# Side-chain preferences of a helical minibinder against a tail terminator

The surface covered by the binder is a stretch of β-sheet on the tail terminator protein, rich in aromatic side chains and bordered by loops that carry both hydrophobic and charged residues. The binder is an 83-residue miniprotein of three helices. All structures and binding effects described here are predicted by computation, and none has been measured in the laboratory.

Target sequence: MADSKRLQILKALTTHLETLVNYDVNGKVWRGRTRPADESDQPFICMFEMPPEYEDQADNLVSSMPWYIGLQGYIRPDKTHPTDPAHNFMAEVKQKLGELANDGGADRPGENFMLGGLVEDIEVDGGMCFEADETTNCCYFALKLTLTIAENLGDPYA

Starting binder sequence: MSIEELIEELEETYEEIRKLIKNNKNGEYDKEIQKAKDKYDELLEELIKAYYKEKREGHDVDELLDILFMVMFFQNAIEFKRR

At the outset, the binder's third helix lies across the sheet, with its Phe69 and Phe73 against target Phe48 and Gly70. The second helix meets the target loop around Met50 and Pro51, and the first reaches target Glu134. Each trial applies one or more swaps, always in the binder, to the best design so far and is compared with that design.

## Trial 1

The swap p.Phe80Ile, near the end of the third helix, is predicted to be tolerated, with no clear change in binding. The binder's phenylalanine spreads over a broad patch of the target that includes Phe44, Tyr74, Thr136 and Cys138, whereas isoleucine keeps only Phe44 and Tyr74. A smaller hydrophobic group therefore seems sufficient, but the swap is not retained.

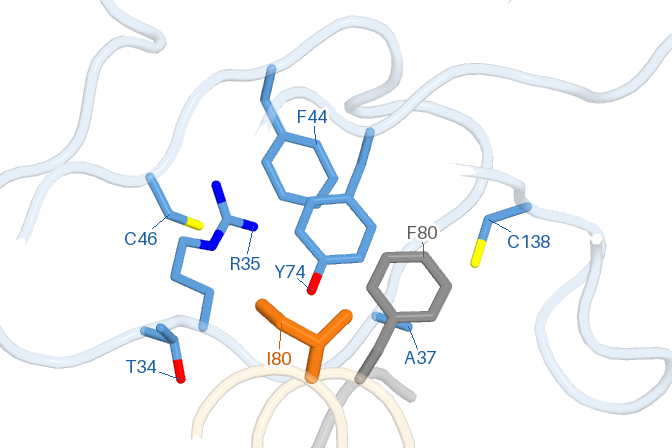
The p.Phe80Ile site near target Phe44, Tyr74 and Cys138, with the old side chain in gray, the new one in orange and target residues in blue. Here and below, any dashes link polar atoms that lie close in one sampled model; the discussion ignores those that don't recur across predictions.

## Trial 2

The variant p.Ile48Phe + p.Gln75Thr + p.Lys81Trp is predicted to bind more weakly and is set aside. In the third helix, the new tryptophan reaches target Asp133 and Cys138 and hydrogen-bonds to Thr136, while position 75 makes no lasting contact either way. In the second helix, the new phenylalanine trades target Tyr54 for Met50, and binder Tyr51 and Tyr52 lose that methionine. This displacement may outweigh the added contacts, although no swap is tested alone.

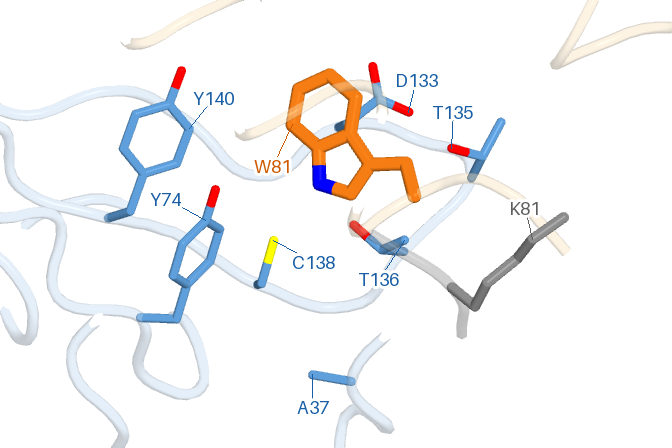
The p.Lys81Trp site with target Asp133, Thr136 and Cys138.

## Trial 3

For p.Arg18Asn + p.Ala77Asn, the predicted effect is neutral, and the starting design stays in place. Binder Arg18, in the first helix, only grazes target Ala132 and Asp133, and asparagine loses even that contact. In the third helix, binder Asn77 remains against target Tyr140 and adds a hydrogen bond to target Tyr74. The effects could be small or could cancel.

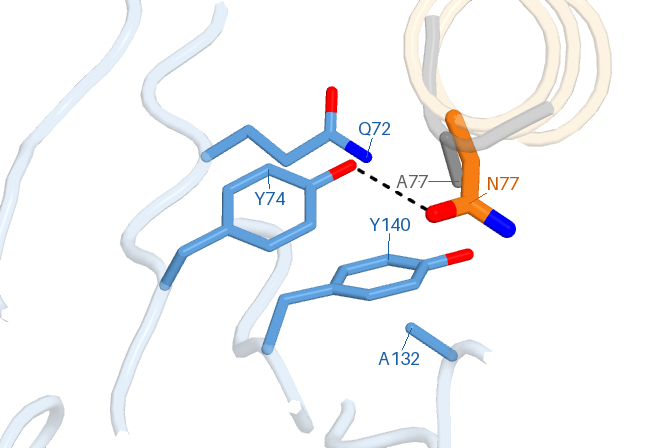
The p.Ala77Asn site among target Gln72, Tyr74 and Tyr140.

## Trial 4

With p.Glu79Gln, predicted binding is essentially unchanged, and the swap is not kept. This third-helix glutamate has no persistent partner, and glutamine merely brushes target Pro36. Neighbouring binder Phe80 gains that proline but loses target Asp38 and Cys138. The negative charge appears to matter little in this design.

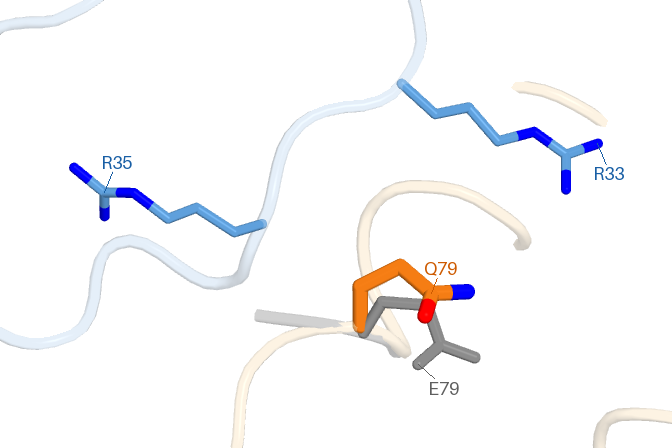
The p.Glu79Gln site beside target Arg33 and Arg35.

## Trial 5

The pair p.Arg18Glu + p.Lys81Leu is predicted to diminish binding and is discarded. Binder Leu81 gains contact with target Thr136, but Glu18 loses the arginine's light touch on the loop around target Asp133. An acid may be unwelcome near that acidic loop. Binder Tyr51 and Tyr52 also lose target Met50, so the cause cannot be assigned to one site.

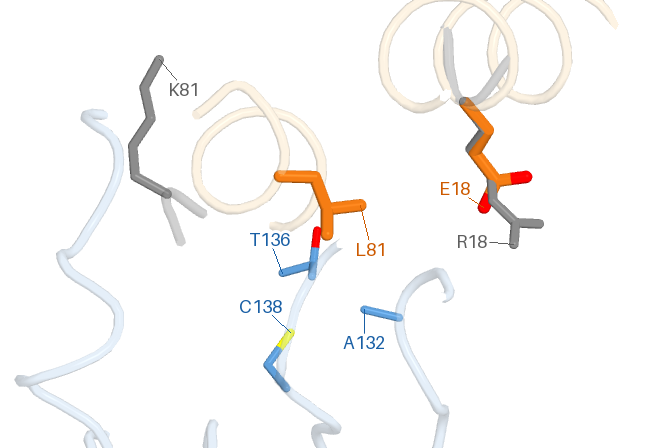
The p.Lys81Leu and p.Arg18Glu sites with target Ala132, Thr136 and Cys138, the old binder being superimposed on the new pose.

## Trial 6

The design carrying p.Phe73Asp is expected to be a weaker binder and is not adopted. From the middle of the third helix, the phenylalanine covers target Phe48, Gly70, Gln72, Ala142 and Leu143. Aspartate keeps only Ala142 and the backbone hydrogen bond to Gln72. Glycine and alanine leave room on a sheet for a large ring, so the penalty probably reflects both lost packing and a charge placed on a nonpolar surface.

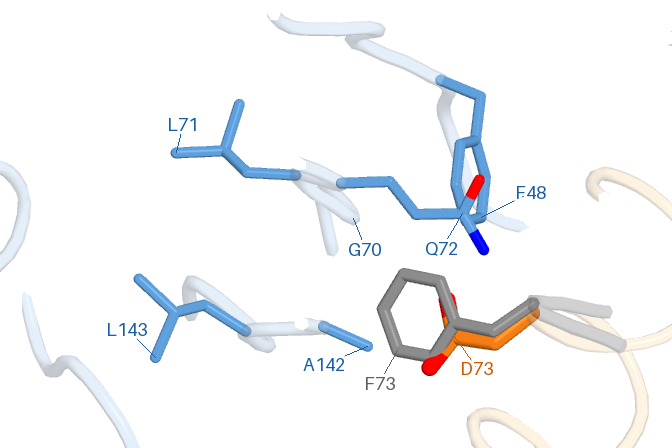
The p.Phe73Asp site over target Phe48, Gly70, Gln72 and Ala142.

## Trial 7

The combination p.Ile21Val + p.Ile48Pro + p.Tyr52Glu is predicted to be severely damaging and is rejected. It yields no reliable model of the complex, so the new contacts are unknown. Beforehand, binder Ile21 in the first helix has no regular partner, while Ile48 and Tyr52 hold the target loop from Met50 to Tyr54. Proline could distort the second helix, and glutamate would replace an aromatic ring with an acid near target Glu53.

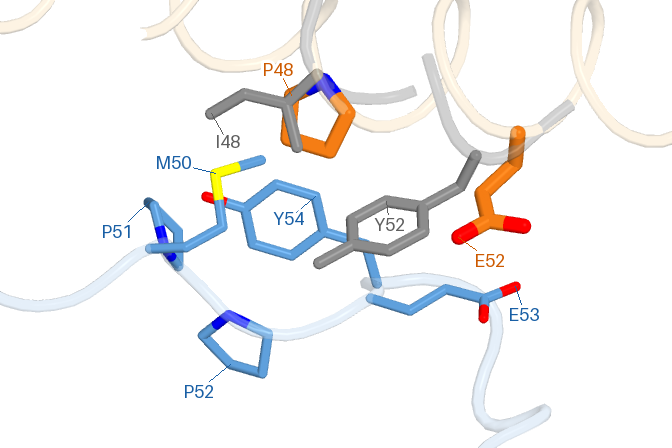
The p.Tyr52Glu and p.Ile48Pro sites beside target Met50 to Tyr54, with the variant superimposed on the earlier design's pose.

## Trial 8

With p.Arg56Lys + p.Ala77Asn, the binder is predicted to bind more tightly, and this becomes the best design so far. Binder Asn77 now hydrogen-bonds to target Gln72, Tyr74 and Tyr140, its amide offering donor and acceptor groups that alanine lacks. In the second helix, Lys56 gives up the arginine's salt bridge to target Glu53 and only skims Glu55.

The first helix changes partners too. Binder Lys22 loses its salt bridge to target Glu134, but Tyr14 gains hydrogen bonds to target Asp133 and Thr135, and Arg18 now pairs with Asp133 and Glu134. These polar networks plausibly explain the gain, although neither swap can take sole credit.

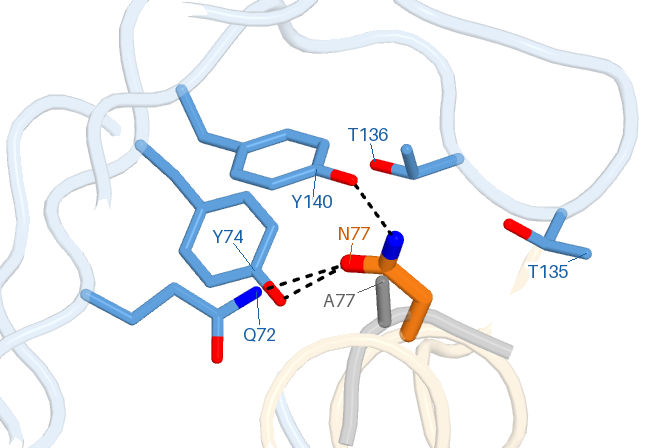
The p.Ala77Asn site with target Gln72, Tyr74 and Tyr140.

## Trial 9

On this new background, the predicted effect of p.Arg18Asn is negative, and the arginine stays. Asparagine, short and uncharged, loses the salt bridges to target Asp133 and Glu134, and binder Tyr14 also releases the loop. The arginine thus seems to support a neighbour's contacts as well as its own. In trial 3 it was scarcely engaged, which may explain the milder result there.

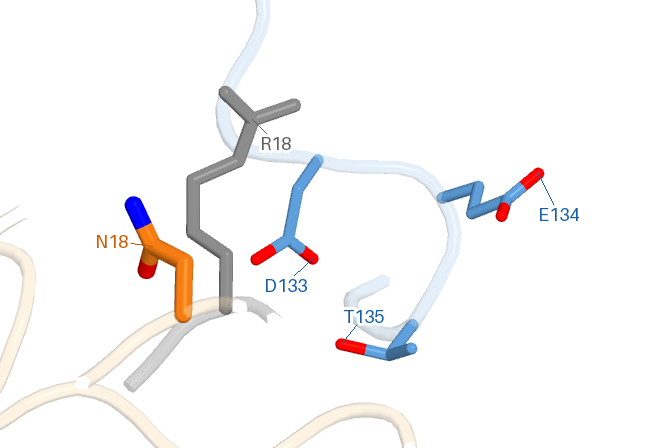
The p.Arg18Asn site facing target Asp133, Glu134 and Thr135.

## Trial 10

The charge reversal p.Glu42Lys is predicted to leave binding about the same and is not carried forward. Neither side chain at this second-helix position engages the target. Binder Tyr52 loses contact with target Pro52, apparently at little cost.

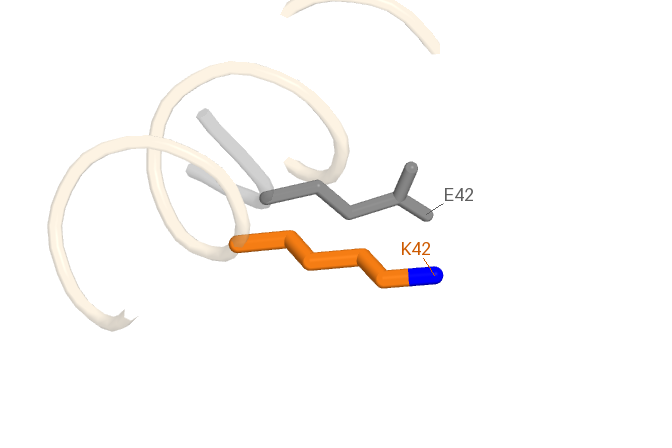
The p.Glu42Lys site, with no target residue near enough to be drawn.

## Trial 11

Together, p.Arg18Asn + p.Glu42Lys are predicted to diminish binding, and both are dropped. Binder Arg18 and Tyr14 again lose their hold on the acidic loop, while position 42 remains out of contact. New salt bridges from binder Lys22 to target Glu134 and from binder Lys81 to target Asp133 do not appear to compensate. The two preceding trials point to the missing arginine as the cause.

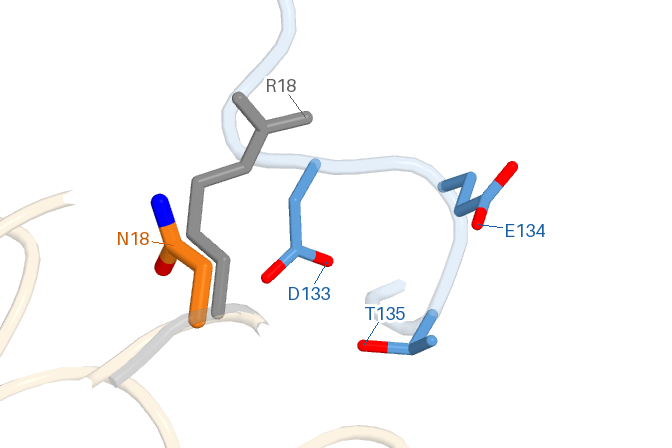
The p.Arg18Asn site alongside target Asp133, Glu134 and Thr135.

## Trial 12

The variant p.Phe69Gly + p.Asn76Leu is expected to be a much weaker binder and is abandoned. Its complex cannot be modelled with confidence. Both swaps alter the face of the third helix, where Phe69 had covered target Phe48, Met50, Tyr68 and Gly70, and Asn76 had hydrogen-bonded to target Gln72 and Tyr74. Glycine removes the ring and tends to destabilize helices, while leucine has no polar side-chain atoms. Either could contribute.

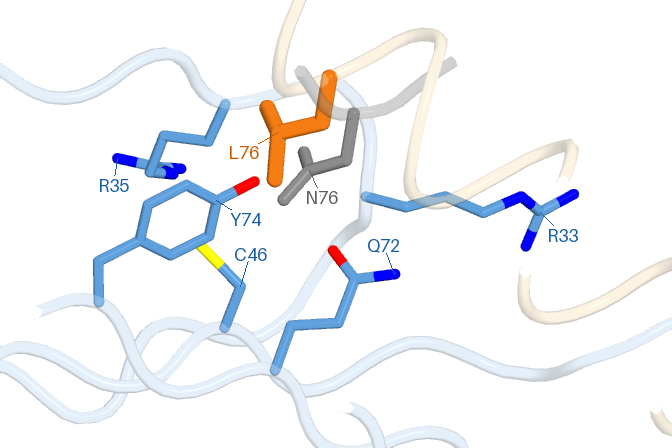
The p.Asn76Leu site among target Arg33, Arg35, Cys46, Gln72 and Tyr74.

## Trial 13

The swap p.Lys37Ile is predicted to be advantageous and joins the best design so far. Neither residue at this second-helix position makes lasting contact with the target, so the contacts do not explain the gain. An effect on the binder's own fold is possible but unproven.

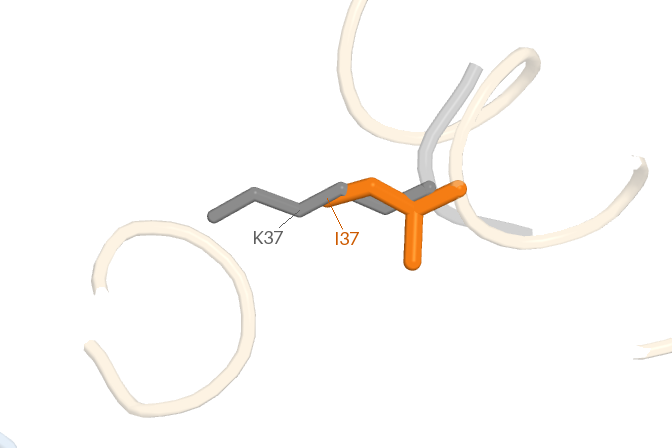
The p.Lys37Ile site, which has no target residue close enough to show.

## Trial 14

With binder Ile37 in place, p.Arg18Asn is predicted to bind far more weakly, and the arginine is again retained. The salt bridges to target Asp133 and Glu134 disappear, along with the hydrogen bonds from binder Tyr14. Binder Lys81 pairs with target Asp133 instead, apparently an inadequate substitute. The contacts do not show why the penalty exceeds that of trial 9.

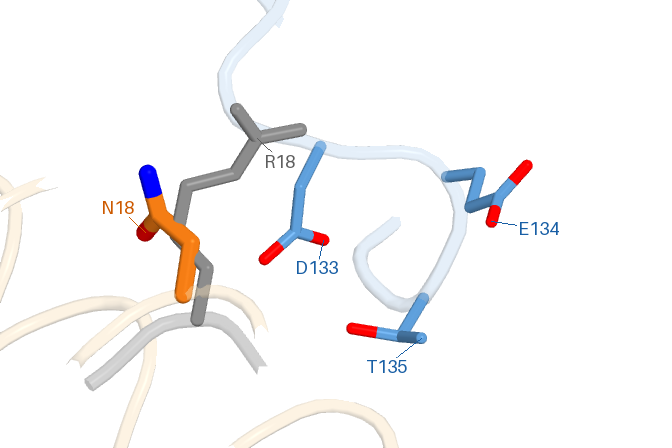
The p.Arg18Asn site next to target Asp133, Glu134 and Thr135.

## Trial 15

The set p.Glu9Gln + p.Val71Phe + p.Ile78Leu is predicted to boost binding, and all three swaps enter the best design so far. Binder positions 9 and 71, in the first and third helices, have no regular target partner before or after, and Leu78 touches target Thr135 more lightly than isoleucine did. Elsewhere, binder Gln75 and Phe80 gain contact with target Arg33 and Arg35, respectively, while binder Lys22 leaves target Glu134. The benefit may come indirectly from a reseated third helix, with no single swap identifiable as its source.

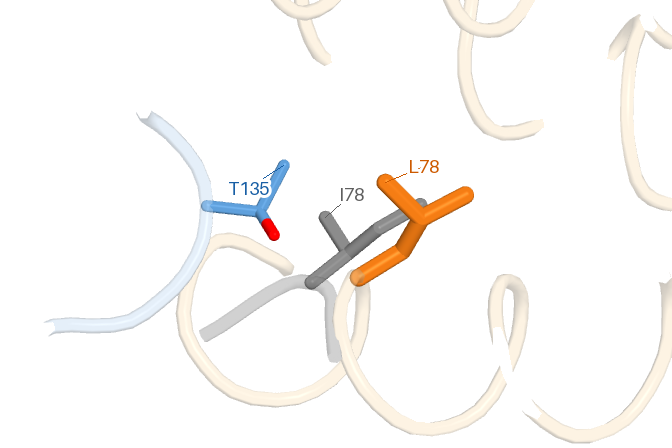
The p.Ile78Leu site beside target Thr135.

## Trial 16

For p.Ile21Phe + p.Leu68Phe + p.Met72Glu, the predicted effect is strongly negative, and none is kept. Binder Ile21 now rests against target Glu134 and Thr135, but phenylalanine retains only a glancing contact with Thr135. In the third helix, binder Phe68 trades target Met50 for Pro51, and Glu72 forms a salt bridge with target Arg33 while losing Phe48 and Pro51. Binder Tyr51 and Tyr52 also lose target Met50. The new ion pair probably cannot repay so much disturbed packing.

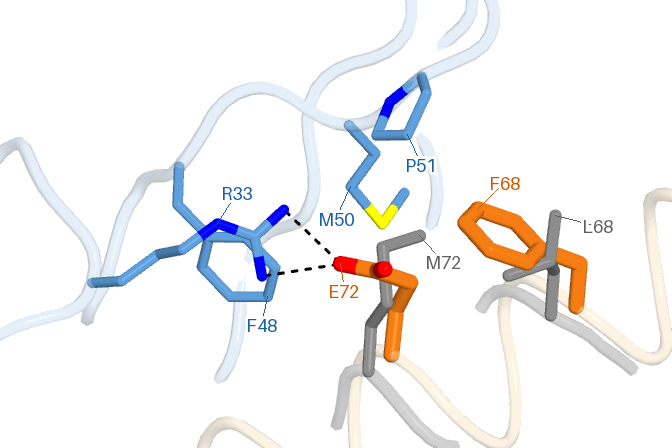
The p.Met72Glu and p.Leu68Phe sites with target Arg33, Phe48, Met50 and Pro51.

## Trial 17

The variant p.Ile21Glu + p.Tyr52Leu + p.Phe69Leu is predicted to bind much more weakly and is set aside. The pose shifts, and each helix is affected. Binder Glu21 brings a like charge close to target Asp133, and Tyr14 loses that loop. Binder Leu52 only grazes target Pro52, without the tyrosine's hydrogen bond to the Pro51 backbone. Binder Leu69 keeps target Met50 and Lys144 but loses Phe48 and the strand from Tyr68 to Gly70. Repulsion and reduced coverage may both contribute.

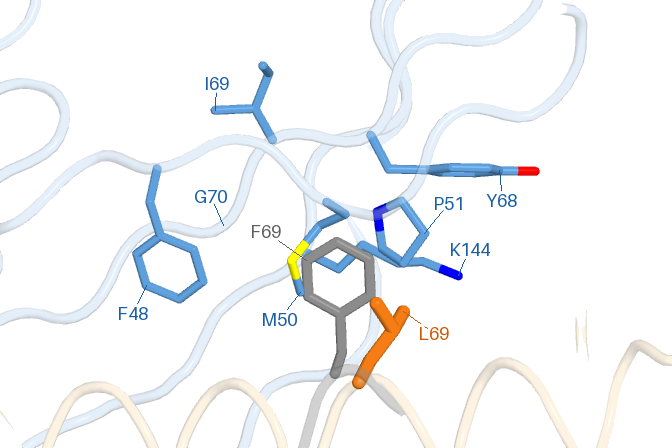
The p.Phe69Leu site over target Phe48, Met50, Tyr68, Gly70 and Lys144.

## The resulting design

The best design overall is that of trial 15, which carries p.Glu9Gln + p.Lys37Ile + p.Arg56Lys + p.Val71Phe + p.Ala77Asn + p.Ile78Leu. It is predicted to bind far more tightly than the starting design, and its interface is modelled with confidence.

Final binder sequence: MSIEELIEQLEETYEEIRKLIKNNKNGEYDKEIQKAIDKYDELLEELIKAYYKEKKEGHDVDELLDILFMFMFFQNNLEFKRR

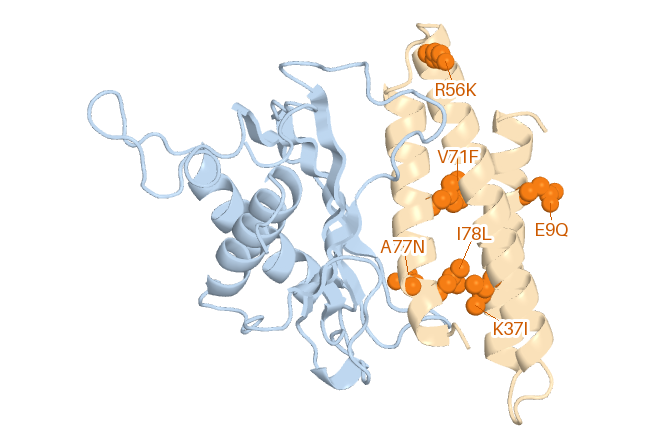
The whole final complex, with the target in pale blue, the binder in pale orange and the side chains that differ from the start as orange spheres.

## What the target wants from a binder

The predictions favor a hydrophobic centre, with binder Phe69 and Phe73 over target Phe48 and Gly70, and binder Leu68, Met72 and Tyr52 around the Met50 loop. Of these, only Phe73 is tested alone. Beside the centre, amides at binder positions 76 and 77 suit the polar groups of target Gln72, Tyr74 and Tyr140, while position 80 accepts either phenylalanine or isoleucine.

At the acidic loop, the predictions favor binder Arg18, whose salt bridges to target Asp133 and Glu134 accompany the hydrogen bonds of binder Tyr14. Positions away from the interface can also matter, as binder Ile37 shows.

Variants that shrink the central aromatic residues, put acids on the hydrophobic patch or beside the acidic loop, or place proline or glycine in the contacting helices are all predicted to bind more weakly, though most carry several swaps. New contacts at the rim do not appear to make up for losing the central packing or an engaged Arg18.